# Fitting a minibinder around a target phenylalanine

A phenylalanine sits on a helix of the target, a GHKL domain-containing protein from Enterobacterales, in a site that mixes aromatic, aliphatic and charged side chains. A 63-residue minibinder is modelled against this site.

Target sequence: KDSLDILYKWFTWSGESKTSFDMKAAMDKAISAVEQFHSWMNITLIQKNESDTQFKGKYFTDTVMILTLLFENAVKHSNFKDSCHINIHVYESGAKININVNNKINAPLNSDEQKIIYDINEDLEKNIIDNSTKDNGSGLYKVKKILTHHLKTDSKVYISCKDTDFNVFISFSKIGNIIHE

Starting binder: MKMIIVDLEIGGKIFRVEIPEHYYEPYLKLKEKYEKNKGDKEDEDDFNYSLMLLKVYFDGIEI

The two are predicted to dock like this:
Amino acid sequence: KDSLDILYKWFTWSGESKTSFDMKAAMDKAISAVEQFHSWMNITLIQKNESDTQFKGKYFTDTVMILTLLFENAVKHSNFKDSCHINIHVYESGAKININVNNKINAPLNSDEQKIIYDINEDLEKNIIDNSTKDNGSGLYKVKKILTHHLKTDSKVYISCKDTDFNVFISFSKIGNIIHE
Amino acid sequence: MKMIIVDLEIGGKIFRVEIPEHYYEPYLKLKEKYEKNKGDKEDEDDFNYSLMLLKVYFDGIEI
């Protein structure tokens, strides 16, 4: 059975029930979790949240997990020992929620690393994501799985690294059953 | 990077994960805080999310 479904059911039973939430609440919880795992590191999260969309409370754990995976990936790829600066921009375009997570890396990617990014992007685009060990520890196949199988929404997940700016882009549809009205 | 094996209890089931050693002390701190302060929802949430992060990010398998 899908272990993510088991975990989410467990958290639903043991966690606080919410009627609705916004992206700020999910971001605050996600960064708190990541900071606790990296207590020796100064993590600075710069939030630019241009969405006031309210989501159904039953998707809170899923959303927090998506954001936790994104922030953990940013910390991992920053490759700095004492500090990490993460910029997250949440914005809306049409019927889509868009999330861009940016962090600096200490050197541009070499050709082998660029090939890895290319292969991950191909897998994400084609939805070839069952084997989560093939994403080079990024967690992004898990992010795509949550968007696809738990939120059940049309989504895109994509990595872009130009020079020393490492970006992860997520776009998913507000259309469907995830919005609280 | 040194890896260790940790067995996580989630919903009455045990999941084995292999994690970098530096994740272990924060995990133990959250676990101990939850166990000392039973009934505190924030401590419970913090611990539950740590289990979720470790299980999902490191591909924990049920044993």
């Amino acid at each position: 059975k899908d272990s993510l479904d088991i975990l989410y059911k467990w958290f639903t039973w043991s966690g606080e029930s919410k009627t609705s939430f916004d992206m700020k609440a999910a971001m605050d919880k996600a960064i708190s979790a990541v900071e606790q795992f990296h207590s020796w590191m100064n993590i600075t999260l710069i939030q630019k949240n241009e969405s006031d969309t309210q989501f159904k409370g039953k998707y809170f754990t899923d959303t927090v997990m998506i954001l936790t995976l994104l922030f953990e990936n940013a910390v991992k790829h920053s490759n700095f020992k004492d500090s990490c600066h993460i910029n997250i921009h949440v914005y809306e375009s049409g019927a889509k929620i868009n999330i861009n997570v940016n962090n600096k890396i200490n050197a541009p990617l070499n050709s082998d690393e660029q090939k890895i990014i290319y292969d991950i992007n191909e897998d994400l685009e084609k939805n070839i994501i069952d084997n989560s060990t093939k994403d080079n520890g990024s967690g992004l196949y898990k992010v795509k799985k949550i968007l696809t199988h738990h939120l059940k929404t049309d989504s895109k997940v994509y990595i872009s690294c130009k020079d020393t700016d490492f970006n992860v882009f997520i776009s998913f549809s507000k259309i469907g059953n995830i919005i609280h009205e | 990077m040194k890896m260790i094996i940790v067995d996580l209890e989630i919903g009455g089931k045990i999941f084995r994960v292999e994690i970098p050693e530096h994740y272990y002390e924060p995990y133990l701190k959250l676990k101990e805080k939850y166990e000392k302060n039973k009934g505190d929802k924030e401590d419970e949430d913090d611990f539950n999310y740590s289990l979720m992060l470790l299980k999902v990010y490191f591909d924990g398998i049920e044993i």

All structures and outcomes here are computed predictions, untested by experiment.

The binder's first and second helices meet over that phenylalanine, target F37. Each trial is compared with the parent, the best design so far, and edits carry forward only where stated.

## Trial 1

Problem: What does Y49W/V56M do to the binder?

Solution: The calculation is about indifferent to it. On the parent's second helix, Y49 rests against target K29, T61 and V64, while V56 meets target L4, M65 and K142. Both replacements are larger and hydrophobic, but the variant cannot be placed reliably, so their fit is unknown.

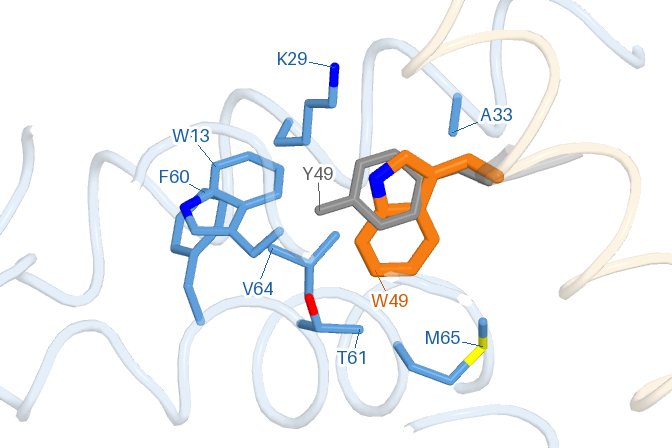
Y49W is shown near target K29, T61 and V64, with the old side chain gray, the new one orange and target residues blue. These views use one predicted model apiece and draw its polar contacts as dashes; the discussion ignores those that don't recur across predictions.

## Trial 2

Problem: How does D46E/D59N fare?

Solution: It is disfavored by the calculation. Binder D46, on the second helix, forms a salt bridge with target K29, and loop residue D59 forms one with target K142. Lengthening the first acid or neutralizing the second could disturb these pairs, though the new contacts are uncertain.

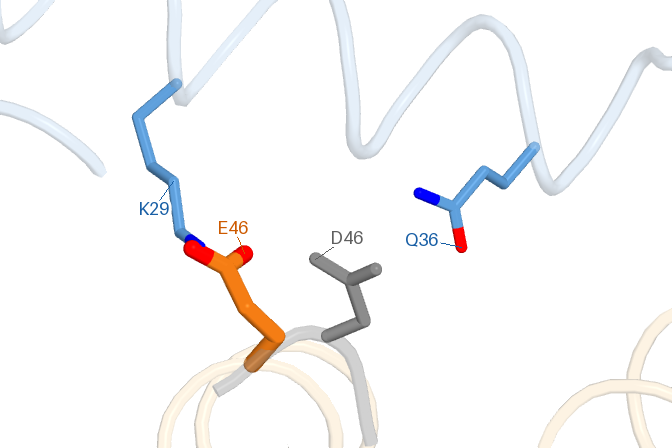
D46E is overlaid on the parent's pose beside target K29 and Q36.

## Trial 3

Problem: What follows from N48Q/Y49F?

Solution: The pair is predicted to destabilize the complex. Binder N48 lies against target W10 and F11, and glutamine lengthens it, while phenylalanine removes the hydroxyl of Y49. Without a dependable model of the variant, neither edit can be singled out.

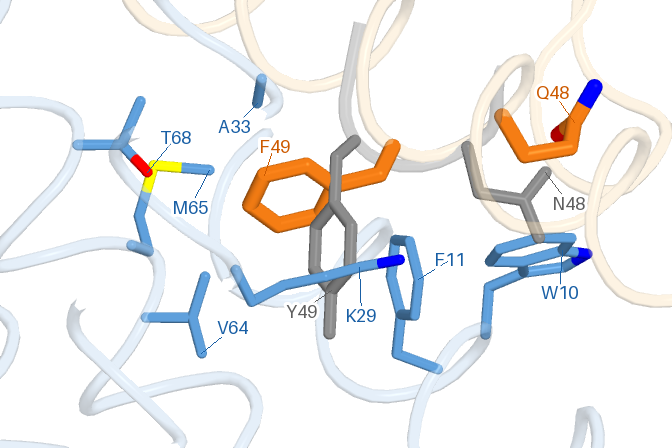
N48Q/Y49F is shown with target W10, F11, V64 and T68.

## Trial 4

Problem: What is the effect of H22I/V56K?

Solution: The calculation disfavors it. In the parent, first-helix H22 touches target W40. Lysine at binder position 56 would bring positive charge near target K142 and hydrophobic L4 and M65. That is a plausible cost, but the placement is unresolved and H22I may contribute.

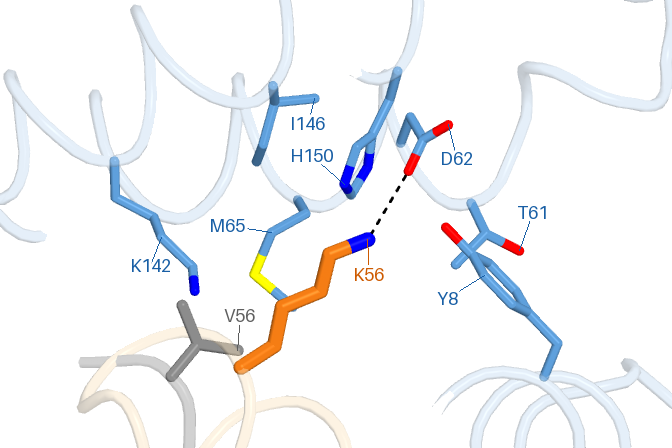
V56K is shown among target Y8, M65 and K142.

## Trial 5

Problem: How does G11N/L53F compare with the parent?

Solution: It is strongly favored by the calculation and becomes the parent. Binder L53, on the second helix, touches target F37 and T68; phenylalanine keeps both and also reaches M65 and E72. In a binder loop, N11 settles against target W10, which glycine only grazes. The larger ring probably fills the space between target helices better, although the edits are not tested separately.

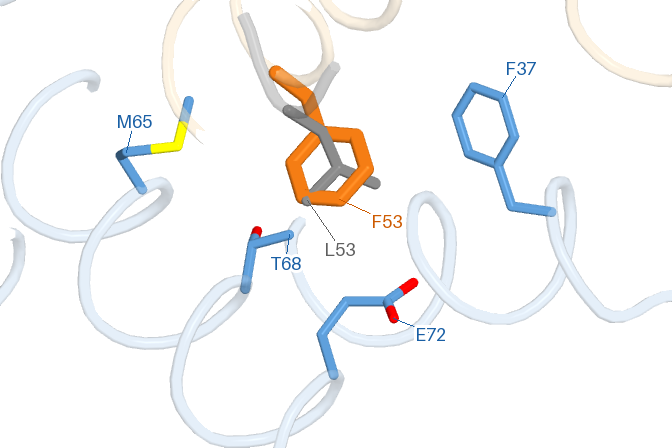
L53F is shown with target F37, M65, T68 and E72.

## Trial 6

Problem: What does D43I do?

Solution: It is predicted to stabilize the complex and is carried forward. Neither side chain at this second-helix position holds a consistent target contact. Elsewhere, binder Y57 gains contact with target E72, and binder D46 loses a hydrogen bond to target Q36. These shifts do not clearly explain the gain.

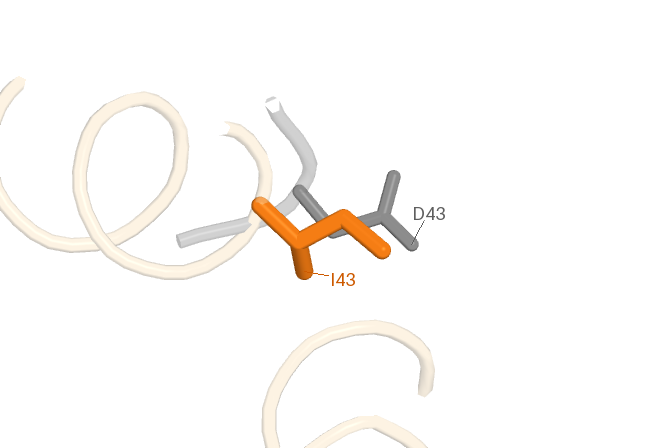
D43I is shown with no target residue near enough to draw.

## Trial 7

Problem: What happens with D45F/F53R?

Solution: The calculation heavily disfavors it and gives no trustworthy arrangement. Binder D45 has no lasting target contact in the parent, whereas F53 lies among target F37, M65, T68 and E72. A charge in that largely nonpolar space is the likelier cause, though this pair cannot establish it.

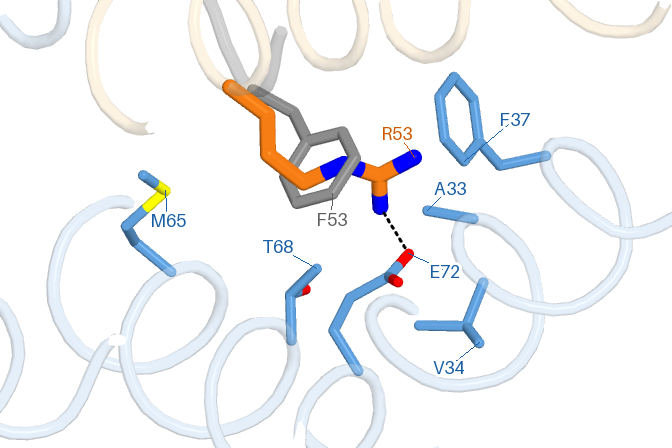
F53R is shown near target F37, M65, T68 and E72.

## Trial 8

Problem: How does L30F/V56S fare?

Solution: It is predicted to destabilize the complex greatly. Binder L30, on the first helix, only brushes target Q36 and F37, while V56 sits against target L4 and M65. Small, polar serine may cover those residues poorly, but the variant's contacts are undetermined.

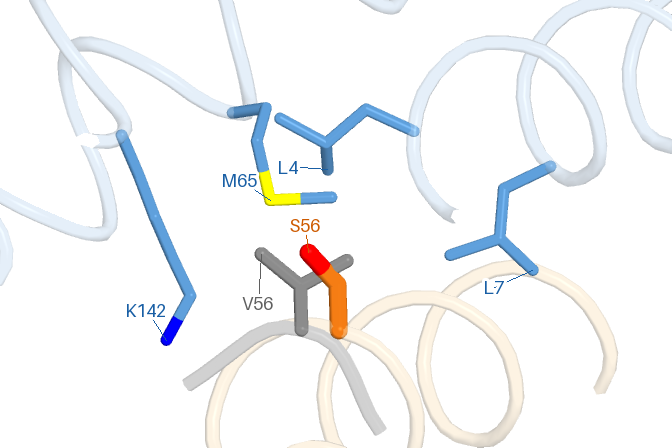
V56S is shown with target L4, L7, M65 and K142.

## Trial 9

Problem: What comes of D59L?

Solution: This edit is strongly disfavored by the calculation. Binder D59 hydrogen-bonds to target S132 and pairs with the charge of target K142. Leucine can do neither, which probably explains the loss, although its own position is uncertain.

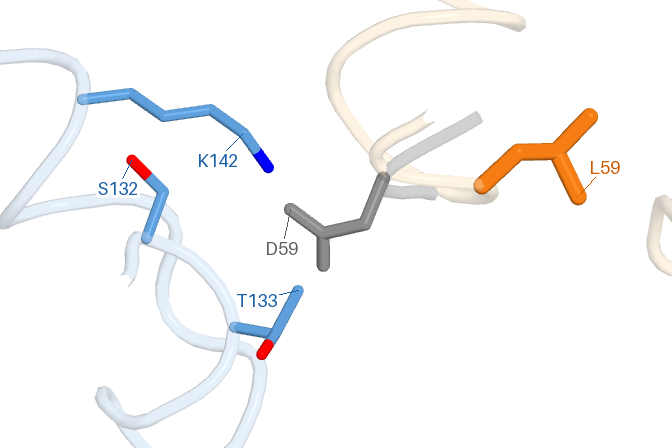
D59L is shown beside target S132, T133 and K142.

## Trial 10

Problem: What is the effect of V56A?

Solution: A large destabilization is predicted, with no reliable placement. Alanine could still offer the backbone hydrogen bond that binder V56 makes to target K142, so the likely loss is hydrophobic bulk against target L4 and M65. That fits the tolerance of methionine in trial 1.

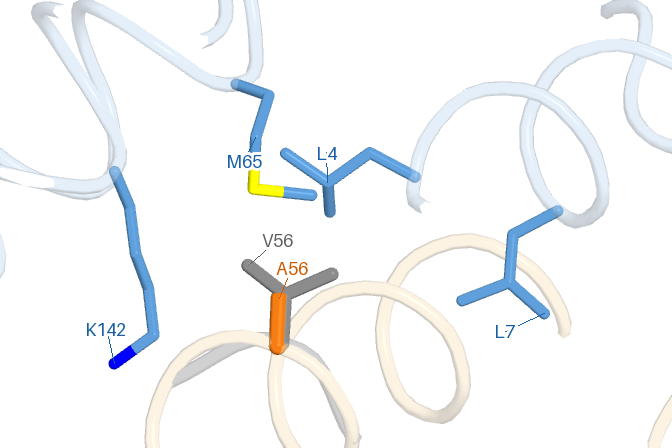
V56A is overlaid on the parent's pose near target L4, M65 and K142.

## Trial 11

Problem: How does D45I/Y57L compare?

Solution: Predicted stability is about unchanged, and the parent stays. Binder I45 picks up target G15 and E16. Binder L57 keeps tyrosine's contact with target E72 and its backbone hydrogen bond to K142, but loses L69. Gains and losses may cancel, or both may be small.

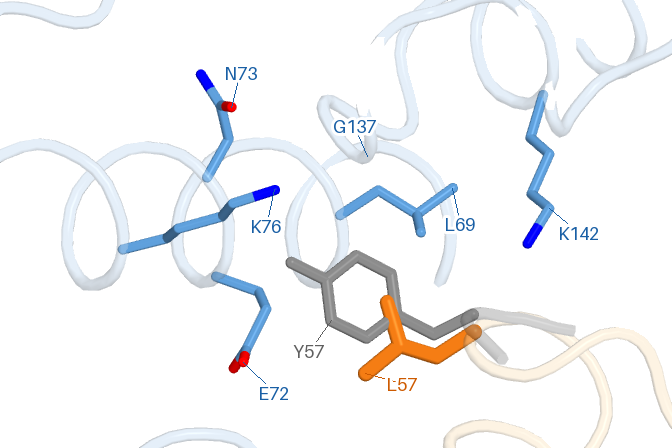
Y57L is shown with target L69, E72 and K142.

## Trial 12

Problem: What does F53R do alone?

Solution: It is predicted to destabilize the complex severely, so D45F is not needed for a loss like that of trial 7. Arginine's location is unclear, but it presumably cannot replace the ring's packing against target F37 and M65, even with acidic E72 nearby.

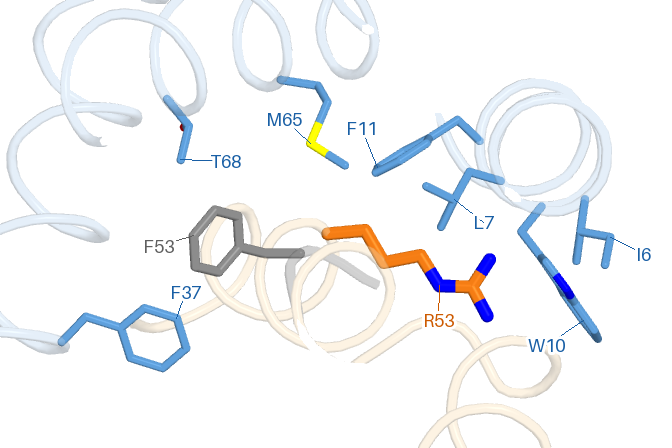
F53R is shown with target F11, F37, M65 and T68.

## Trial 13

Problem: What follows from P26A/M54 replacing L54, that is, P26A/L54M?

Solution: The calculation favors the pair, and both edits are kept. Both binder positions touch target F37 before and after. Binder Y49 gains contact with target T68, F53 reaches target L69, and N11 hydrogen-bonds to the backbone of target W10. Replacing proline may relax the first helix, and flexible methionine may let the second settle closer.

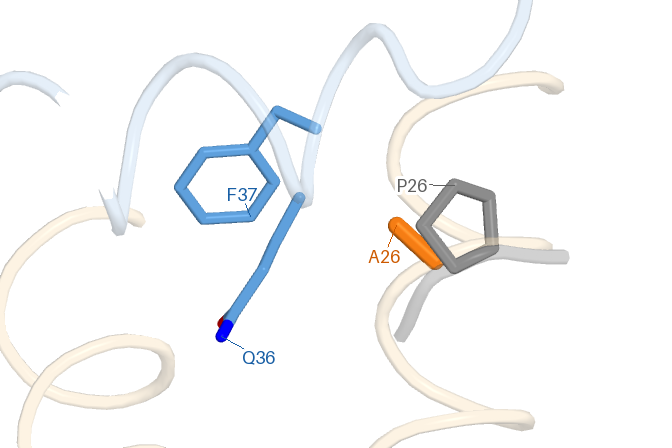
P26A is shown beside target Q36 and F37.

## Trial 14

Problem: What happens with M52R/M54L?

Solution: It is disfavored by the calculation. Binder M52 spans target L7, W10, F11, T61 and M65, of which arginine keeps only L7 and F11, suggesting that charge suits this patch poorly. The restored L54 still meets target F37, but binder Y49 and F53 lose their new packing on target T68 and L69, so either edit may matter.

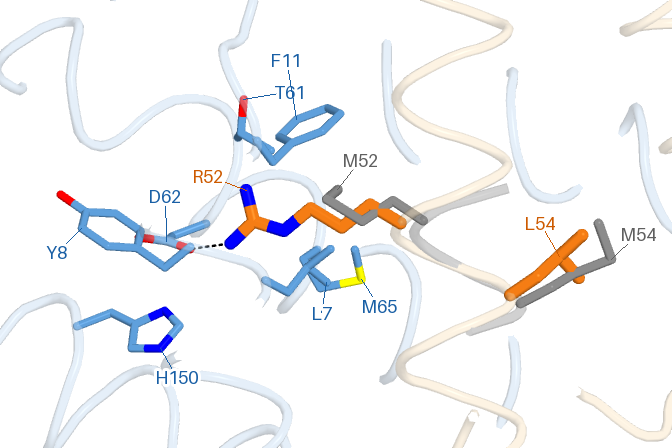
M52R/M54L is shown with target L7, F11, T61 and M65.

## Trial 15

Problem: How does Y49V/E62R fare?

Solution: The calculation strongly disfavors it. Binder Y49 contacts target F11, W13, A33 and M65, and hydrogen-bonds to target T68 and the V64 backbone. Valine reaches only W13, K29 and V64, without those bonds. Binder R62, in a loop, newly touches target D2. Losing the tyrosine seems the larger cost, though it is not isolated.

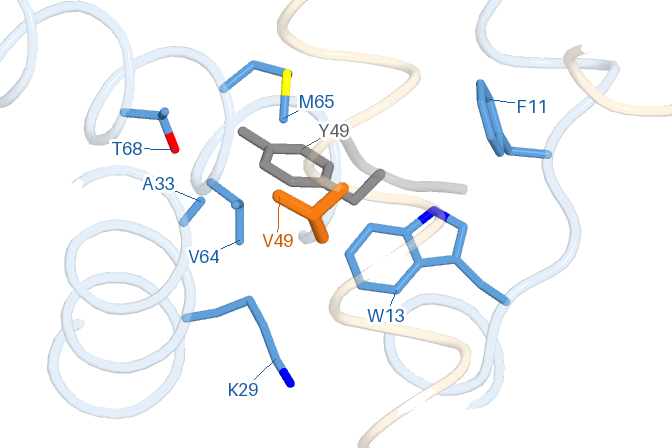
Y49V is shown among target F11, W13, V64 and T68.

## Trial 16

Problem: What comes of M54V/D59W?

Solution: It is predicted to destabilize the complex greatly. Binder V54 loses touch with target F37, and W59 gives up aspartate's bonds to target S132 and K142 for a glancing contact with D2. The whole binder shifts, plausibly because both attachments are weakened.

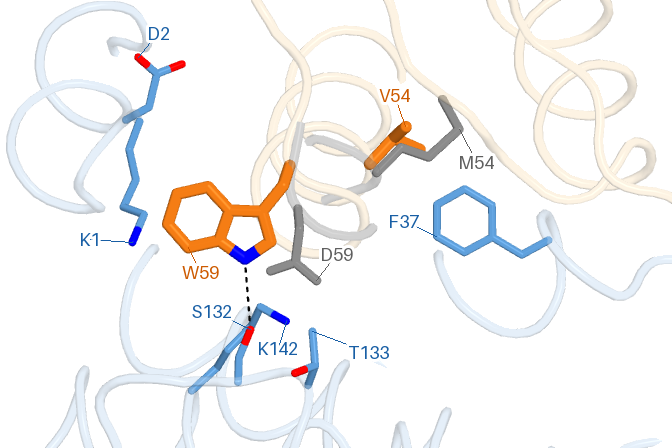
M54V/D59W is shown with target D2, F37, S132 and K142.

## What does this target want from a binder?

The best design comes from trial 13 and carries G11N/P26A/D43I/L53F/L54M. It is strongly favored over the start, and its interface is predicted with confidence.

Final binder: MKMIIVDLEINGKIFRVEIPEHYYEAYLKLKEKYEKNKGDKEIEDDFNYSLMFMKVYFDGIEI

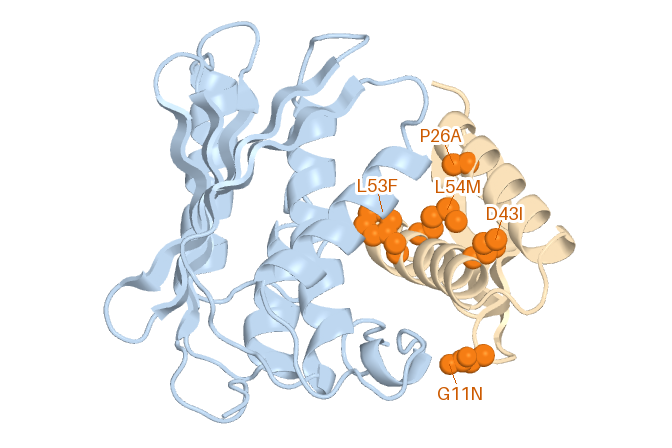
The final complex shows the target in pale blue and the binder in pale orange, with side chains that differ from the start as orange spheres.

The predictions favor a second helix with a broad hydrophobic face. Binder F53 supplies a ring between target F37 and the helix bearing M65 and T68, M52 covers the patch around target F11, and V56 provides nonpolar bulk against target L4 and M65. Binder position 49 appears to suit a large aromatic, with tyrosine adding hydrogen bonds. Binder A26 and M54, favored together, flank target F37.

Around that core, the predictions favor aspartate at binder position 59, facing target S132 and K142. The best design also places N11 against target W10, and benefits from I43 for reasons the contacts leave open.

The calculation argues against arginine at binder position 53, alanine at 56 and leucine at 59. Paired edits suggest also avoiding positive charge at 52 or 56, serine at 56, and valine at 49 or 54.